# Nanobody mutations against a bacterial HTH MarR-type domain-containing protein

Target sequence: MAKRKKEIQVGVRNEKDIRREVIAAWKAAERGESPKRPVERIYFTDVATLLKTLTNRRYDLLHSLRHKGPMSARALSQLLERDYKNVHTDVKALLQIGLIETDKDGRFYVPWDRISTEIELAA

Starting nanobody (numbered sequentially, not by an antibody scheme): QVQLQESGGGLVQAGGSLRLSCKASGITRRGFTFTWYRQAPGKERELVALIQVFGLPITVDSVKGRFTISRDNVQNTVYLEMNNLKPEDTAVYYCNAYSRAEGGFYWGQGTQVTVSS

Here is the predicted structure of the unmutated complex.
């Protein structure tokens, strides 16, 4: 449902914590419990991988695509005044992580209003 | 509605390999975590491997180095490559999709893997 502000949470968790969360969610669902915070979450296993994935250029791409609406990779490269191959690479990476999607006409778009990030230092 | 269809199970000799597939339909494009579970007769269902939309694949210690989970987000298909299979890997393997935003857990029908000694 697209009525509410759509948010995706991107974070860093080690493998044990990710496994624990998935198992806990499974057990809670068996008890008939709903998620306490129904916001999509995507975890990287370390900060270096997160930073390699969400680069400044990829953020600029996300921002422009959200602002201008659905478009092709070619149109996006022209808008950003960047080389098509590099833009296409960034689009593929962002598709793979779920930060952009493709509509029925094959154009790319950003479905999210907010991307929030949390990195826990005390762990 | 999300539906999962597993395939690729069967009978294989110890040391052999199998590739399981899980085709998802009705999947939203927003960060489903896909998980392979297995259940041997008389045992509890246990997690084997999981993969988020982009995250590194995660396997449990008992299959680390032998099993590899991967996903194709364009085809909405999840794979479990199982190598160096052992009789203790004999189980029904289930594909699962979970979305925190939707709160739903969706299960496939299961595919039997039998490893003979």

All structures and binding effects described here are computed predictions, not measurements.

## Trial 1

Q: What does V53F/I58D/A101K/F105M do to the starting nanobody?

A: Predicted affinity falls sharply, and the start remains the working design. The variant cannot be placed reliably. Binder Ile58 had rested against the target's helical Glu15, Ile18 and Arg19. Aspartate may lose nonpolar contact and repel Glu15, though any of the mutations could be responsible.

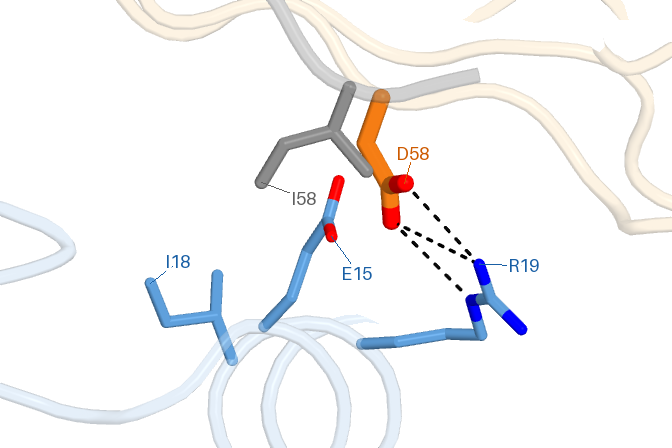
I58D beside Glu15, Ile18 and Arg19, with the old side chain gray, the new orange and target residues blue. These views use one predicted model apiece and draw its polar contacts as dashes; the description keeps to bonds found in a majority of the models.

## Trial 2

Q: How does L56N/Y98L, in CDR2 and CDR3, fare?

A: Predicted affinity rises, making this the working design. Binder Leu56 grazed target Thr45, and asparagine also brushes Ile18 and Tyr43. Leu98 keeps tyrosine's contact with target Ala25, while binder Ser99 and Arg100 lose hydrogen bonds. These contacts do not explain the gain.

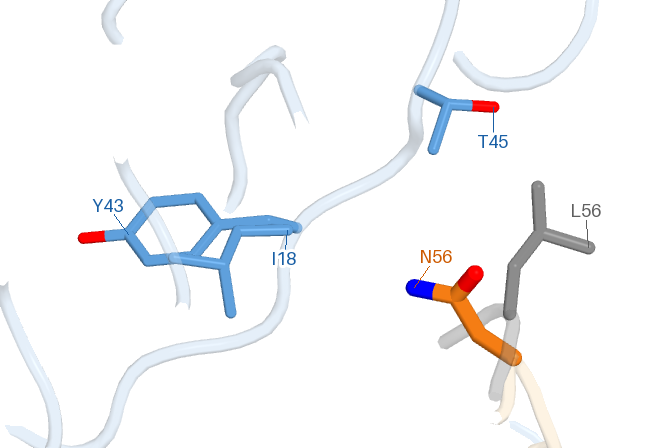
L56N with target Ile18, Tyr43 and Thr45.

## Trial 3

Q: What follows from L50E/V53G in CDR2?

A: The variant is far less likely to bind, by the model, and has no dependable placement. Binder Leu50 covered target Ile18, Arg19 and Val22, while Val53 met Ile42 and Ile97. Charge and a missing side chain probably suit these largely nonpolar surfaces poorly.

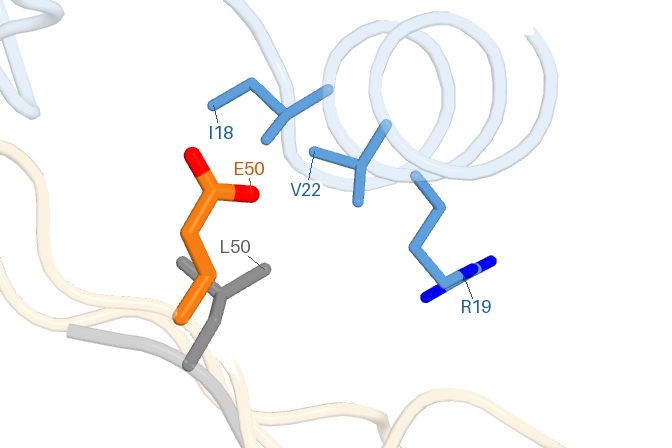
L50E with target Ile18, Arg19 and Val22.

## Trial 4

Q: What happens with R29K/L50M/L98Y?

A: Predicted affinity falls steeply, with the binding geometry uncertain. Binder Arg29 had paired with target Glu101, Leu50 with the Ile18–Val22 patch, and Leu98 with Ala25. Lysine keeps the charge, methionine stays nonpolar and tyrosine restores the original residue, so the cause is unclear.

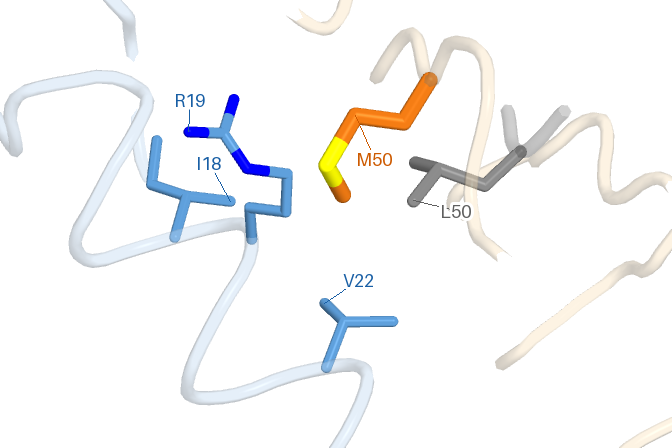
L50M with target Ile18, Arg19 and Val22.

## Trial 5

Q: Where does L50Y/I58M/R100I lead?

A: Predicted affinity falls. Binder Tyr50 hydrogen-bonds to the backbone of target Arg19, but both it and Met58 lose Ile18. In CDR3, Ile100 meets target Ala25, giving up arginine's salt bridge to Glu21 and contacts with Glu40 and Arg41. New hydrogen bonds elsewhere apparently do not compensate.

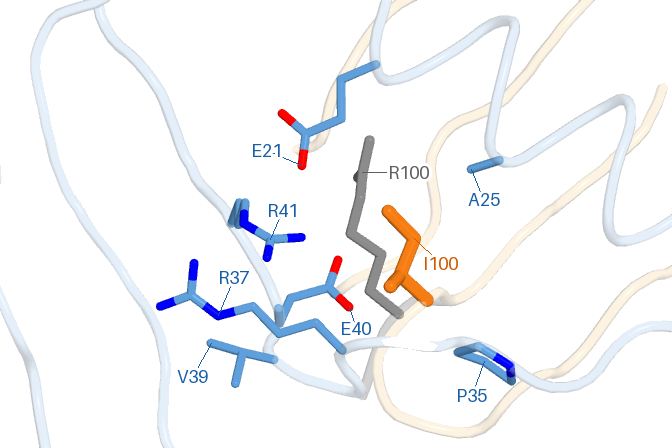
R100I with target Glu21, Ala25, Glu40 and Arg41.

## Trial 6

Q: What is the effect of I58E/A101N?

A: By the model, the variant is much less likely to bind, and its position is unresolved. Like aspartate earlier, binder Glu58 would put negative charge near target Glu15. Asparagine may also crowd the site where binder Ala101 met target Glu40 and Trp112.

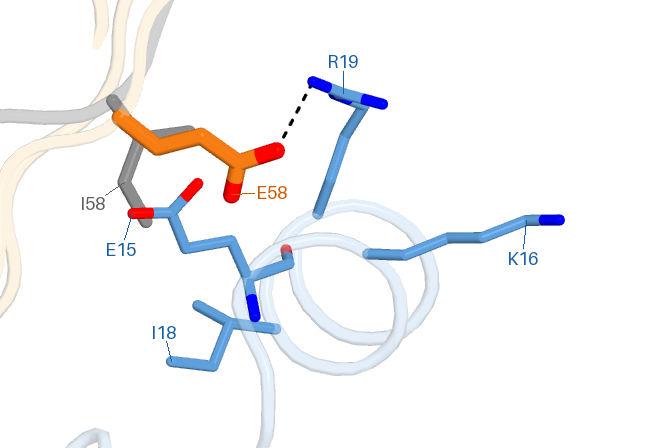
I58E with target Glu15, Ile18 and Arg19.

## Trial 7

Q: And I58R/R100A?

A: Predicted affinity falls a long way, and no reliable complex emerges. Binder Ala100 cannot reproduce arginine's salt bridge to target Glu21, while Arg58 replaces a nonpolar contact on Ile18 with a charge near Arg19. Either could contribute.

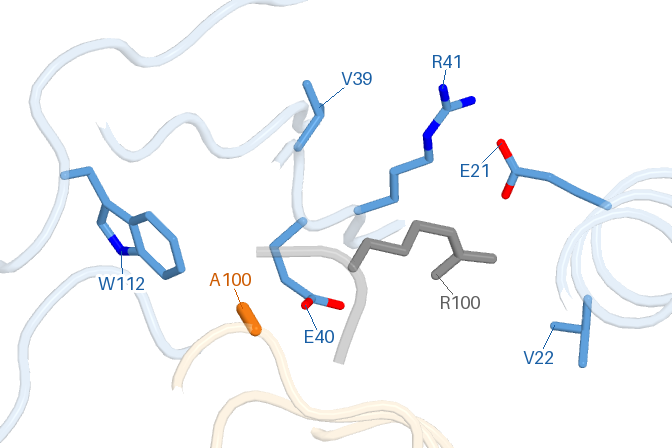
R100A, laid onto the earlier design's pose, with target Glu21, Glu40 and Arg41.

## Trial 8

Q: How does R29N/R100L compare with the working design?

A: It is less likely to bind, by the model. Binder Asn29 loses arginine's salt bridge to target Glu101. Leu100 still touches target Arg41 but gives up Glu21 and Glu40. Each arginine had a like-charged neighbour, yet pairing with the glutamates apparently outweighs that repulsion.

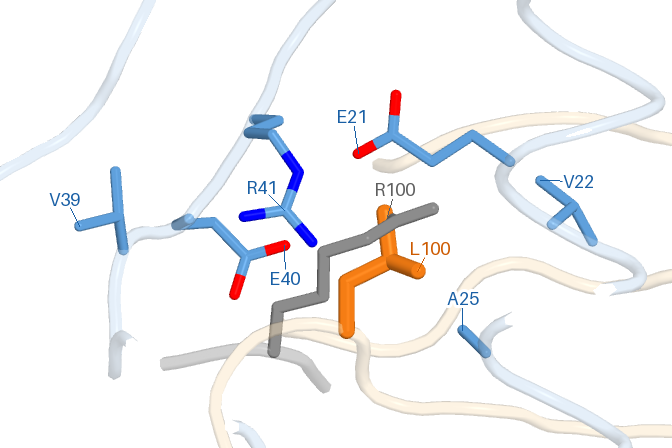
R100L with target Glu21, Glu40 and Arg41.

## Trial 9

Q: What comes of L50R/I58V?

A: Predicted affinity falls heavily, leaving no trustworthy binding arrangement. Both binder positions covered target Ile18 and Arg19. Arginine would bring like charge to this helix face, and the shorter valine may cover less of it.

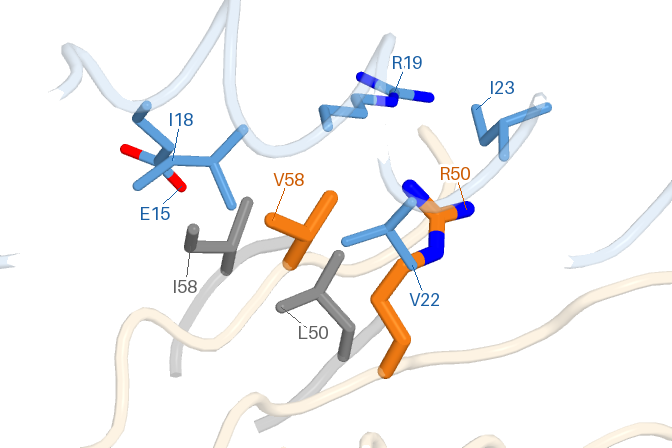
L50R/I58V with target Glu15, Ile18, Arg19 and Val22.

## Trial 10

Q: What does R30K/L50I/N56E/S99N do?

A: Predicted affinity falls. Binder Lys30 loses arginine's contact with target Leu95, and Glu56 only skims Thr45, although Asn99 hydrogen-bonds to Glu40. Ile50 retains target Arg19 and Val22 but misses Ile18, suggesting that shape matters here as well as hydrophobicity.

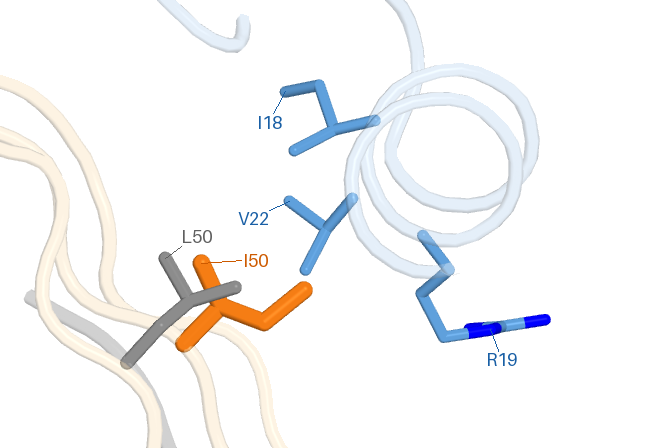
L50I with target Ile18, Arg19 and Val22.

## Trial 11

Q: How does E102F/G103T in CDR3 turn out?

A: The variant is more likely to bind, by the model, and becomes the working design. Binder Glu102 had no lasting partner, whereas phenylalanine lies against target Glu21, Ala25 and Arg41. Thr103 settles against the target loop's Pro35 and Pro38, where glycine only grazed Pro35. The added packing probably outweighs binder Arg100's lost salt bridge to Glu21.

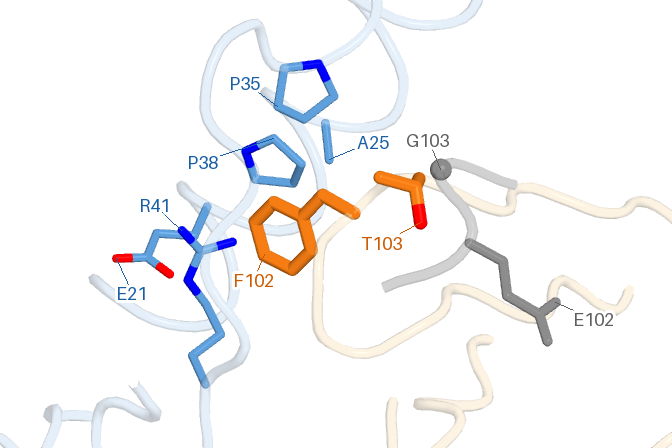
E102F/G103T, with the old binder laid onto the new pose, beside target Glu21, Ala25, Pro35, Pro38 and Arg41.

## Trial 12

Q: What results from R30Q/F54W/A101V?

A: Predicted affinity falls. Binder Gln30, like arginine, makes only glancing contact, and Val101 keeps alanine's partners. Trp54 retains target Tyr43, Phe44 and Ile97 but loses Ile42. Binder Leu98 and Thr103 also lose Ala25 and Pro38, respectively, so extra bulk may disturb the fit despite new salt bridges.

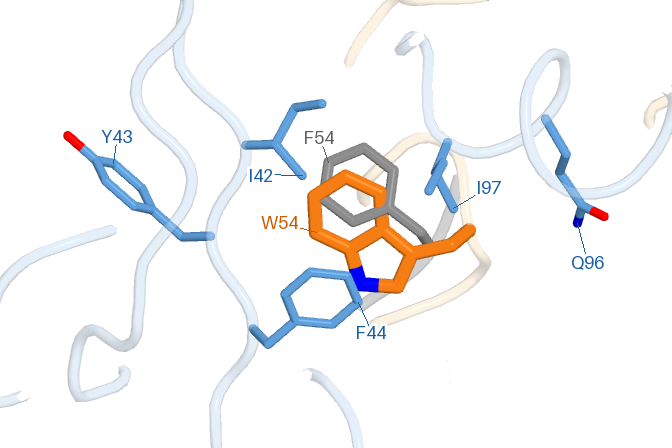
F54W with target Ile42, Tyr43, Phe44 and Ile97.

## Trial 13

Q: What about R29Y/I58Y/F102L/T103V?

A: The model makes this variant far less likely to bind. Binder Tyr29 meets target Gly98 and Val103 keeps both prolines, but Leu102 only skims the surface that phenylalanine covered. Tyr58 loses target Glu15 and Ile18, Leu50 loses Ile18 and Val22, and Lys64's salt bridge to Glu15 disappears. A looser grip on the helix is a plausible cause.

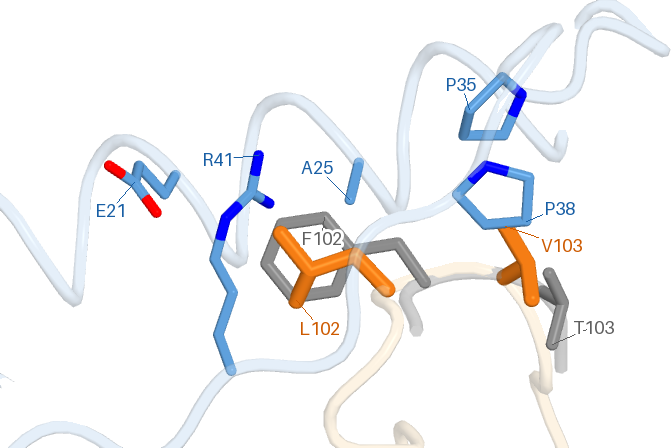
F102L/T103V with target Glu21, Ala25, Pro35, Pro38 and Arg41.

## Trial 14

Q: How does T33I/F34M/V53N, spanning CDR1 and CDR2, perform?

A: Predicted affinity rises, and the working design takes these mutations. Binder Val53 only brushed target Gln96, while asparagine hydrogen-bonds to the backbone of Gln96 and Ile97. Its amide plausibly suits this helix end. Ile33 newly grazes target Val22, and position 34 still has no persistent contact.

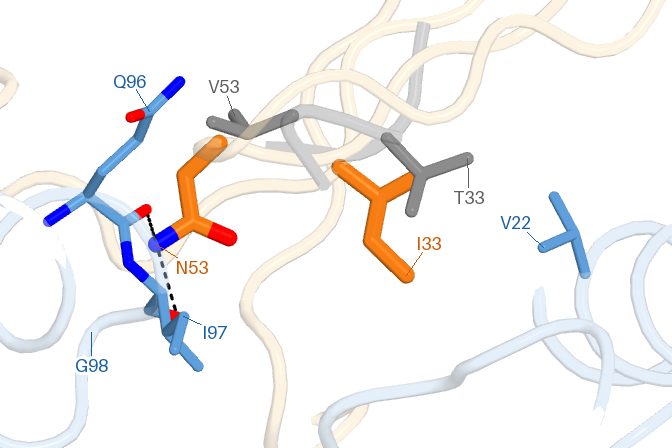
V53N/T33I with target Val22, Gln96 and Ile97.

## Trial 15

Q: What happens with N53M/I58R?

A: Predicted affinity falls. Binder Met53 cannot make asparagine's side-chain hydrogen bonds and disengages. Arg58 bonds to the backbone of target Arg13 and touches Asn14, Glu15 and Thr45, but leaves Ile18 and Arg19. The exchange appears to be a poor one.

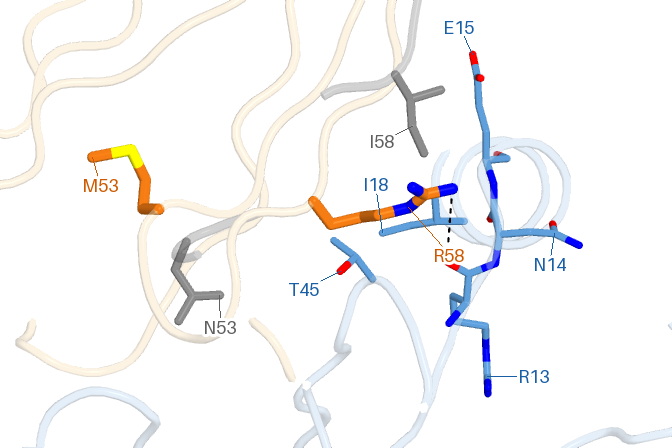
I58R/N53M, with the old binder laid onto the new pose, beside target Arg13, Asn14, Glu15, Ile18 and Thr45.

## Trial 16

Q: What is the effect of R29K/F54Y?

A: Predicted affinity holds about level, and the working design stays. Binder Lys29 loses the salt bridge to target Glu101 and sits near the like-charged Lys6. Tyr54 keeps phenylalanine's packing but trades hydrogen bonds with target Gln96 for one to Tyr43's backbone. The effects may be small, or may cancel.

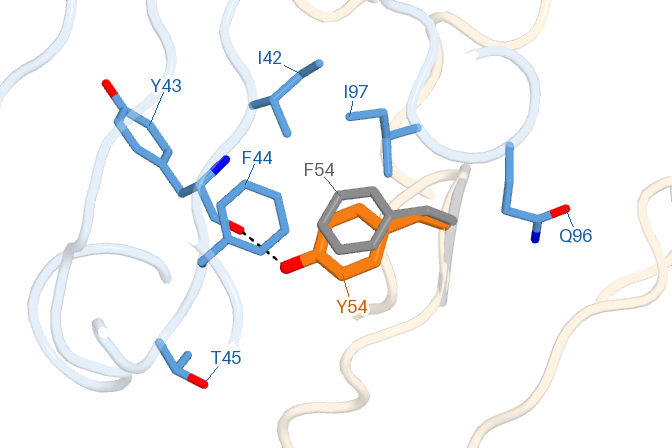
F54Y with target Ile42, Tyr43, Phe44, Gln96 and Ile97.

## Trial 17

Q: Where does F54P/A101S lead?

A: By the model, it is more likely to bind, so both mutations enter the working design. Of phenylalanine's partners, binder Pro54 keeps only target Gln96. Ser101 lightly touches the target from Pro35 to Arg41, where alanine pressed on Pro38 and Glu40. Proline may reshape CDR2 helpfully: Gln52 gains a hydrogen bond to target Arg41's backbone and contact with Ile42, although Asn53 loses its bond to Gln96.

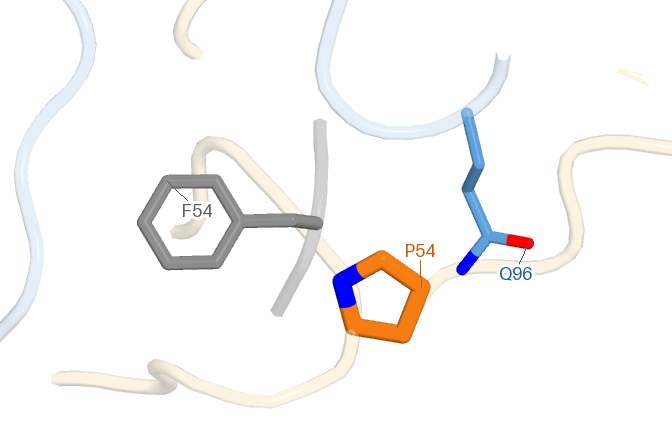
F54P, with the old binder laid onto the new pose, beside target Gln96.

## Trial 18

Q: How does R30S/G31R/P57I/F105D fare?

A: Predicted affinity rises, giving a new working design. Binder Arg31 forms a salt bridge with target Glu101 and lies against Trp112, where glycine only grazed Ile97. Ser30 gives up arginine's contact with Gln96, Ile57 skims Glu15 as proline did, and Asp105 keeps Trp26 but loses Ala29. Arg31 may drive the gain, though binder Asn53 and Gly55 also gain hydrogen bonds to target Tyr43 and Thr45.

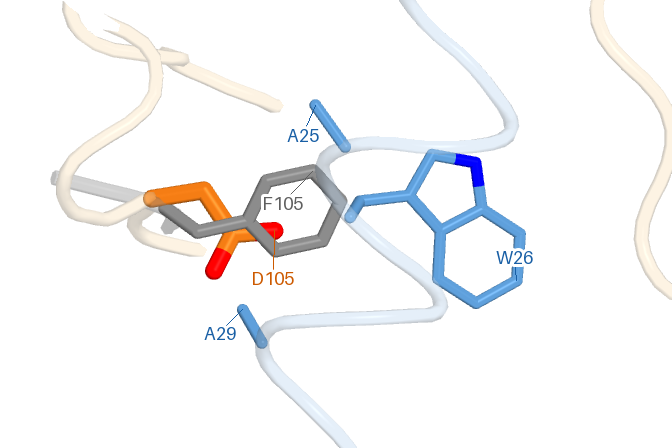
F105D with target Ala25, Trp26 and Ala29.

## The resulting design

The best design carries the mutations of trials 2, 11, 14, 17 and 18. Its predicted affinity is far above the start's, and its interface is modelled with confidence.

Final sequence: QVQLQESGGGLVQAGGSLRLSCKASGITRSRFIMTWYRQAPGKERELVALIQNPGNIITVDSVKGRFTISRDNVQNTVYLEMNNLKPEDTAVYYCNALSRSFTGDYWGQGTQVTVSS

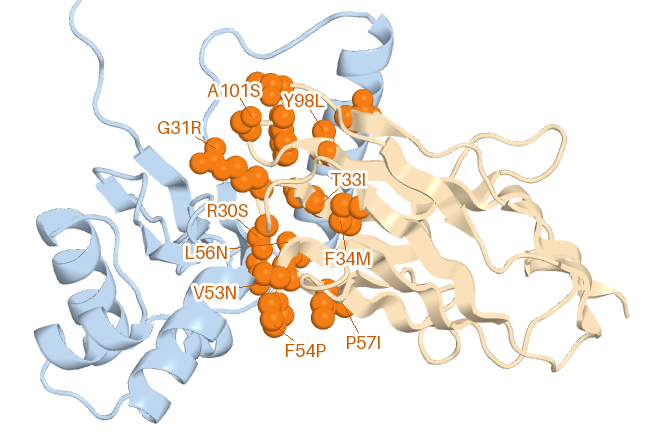
The final complex, target pale blue and binder pale orange, with side chains that differ from the start as orange spheres.

## What the target wants

Mutations always came in groups, so preferences at single positions are inferences. The predictions favor nonpolar cover for the target's Glu15–Trp26 helix: binder Leu50 and Ile58 over Ile18, Leu98 at Val22 and Ala25, and framework Tyr37 and Trp107 at Trp26. In CDR3, they favor an aromatic residue at 102 and a compact branched one at 103, against the target's prolines.

Along the target's Arg41–Thr45 backbone, they favor hydrogen bonds from binder Gln52, Asn53 and Gly55, with proline at 54. They also favor positive partners for target glutamates: binder Arg31 for Glu101, Lys64 for Glu15 and Arg100 for Glu40.

The predictions argue against replacing binder Leu50 or Ile58, especially with charged residues, and against removing Arg100. Every variant that did so ranked lower.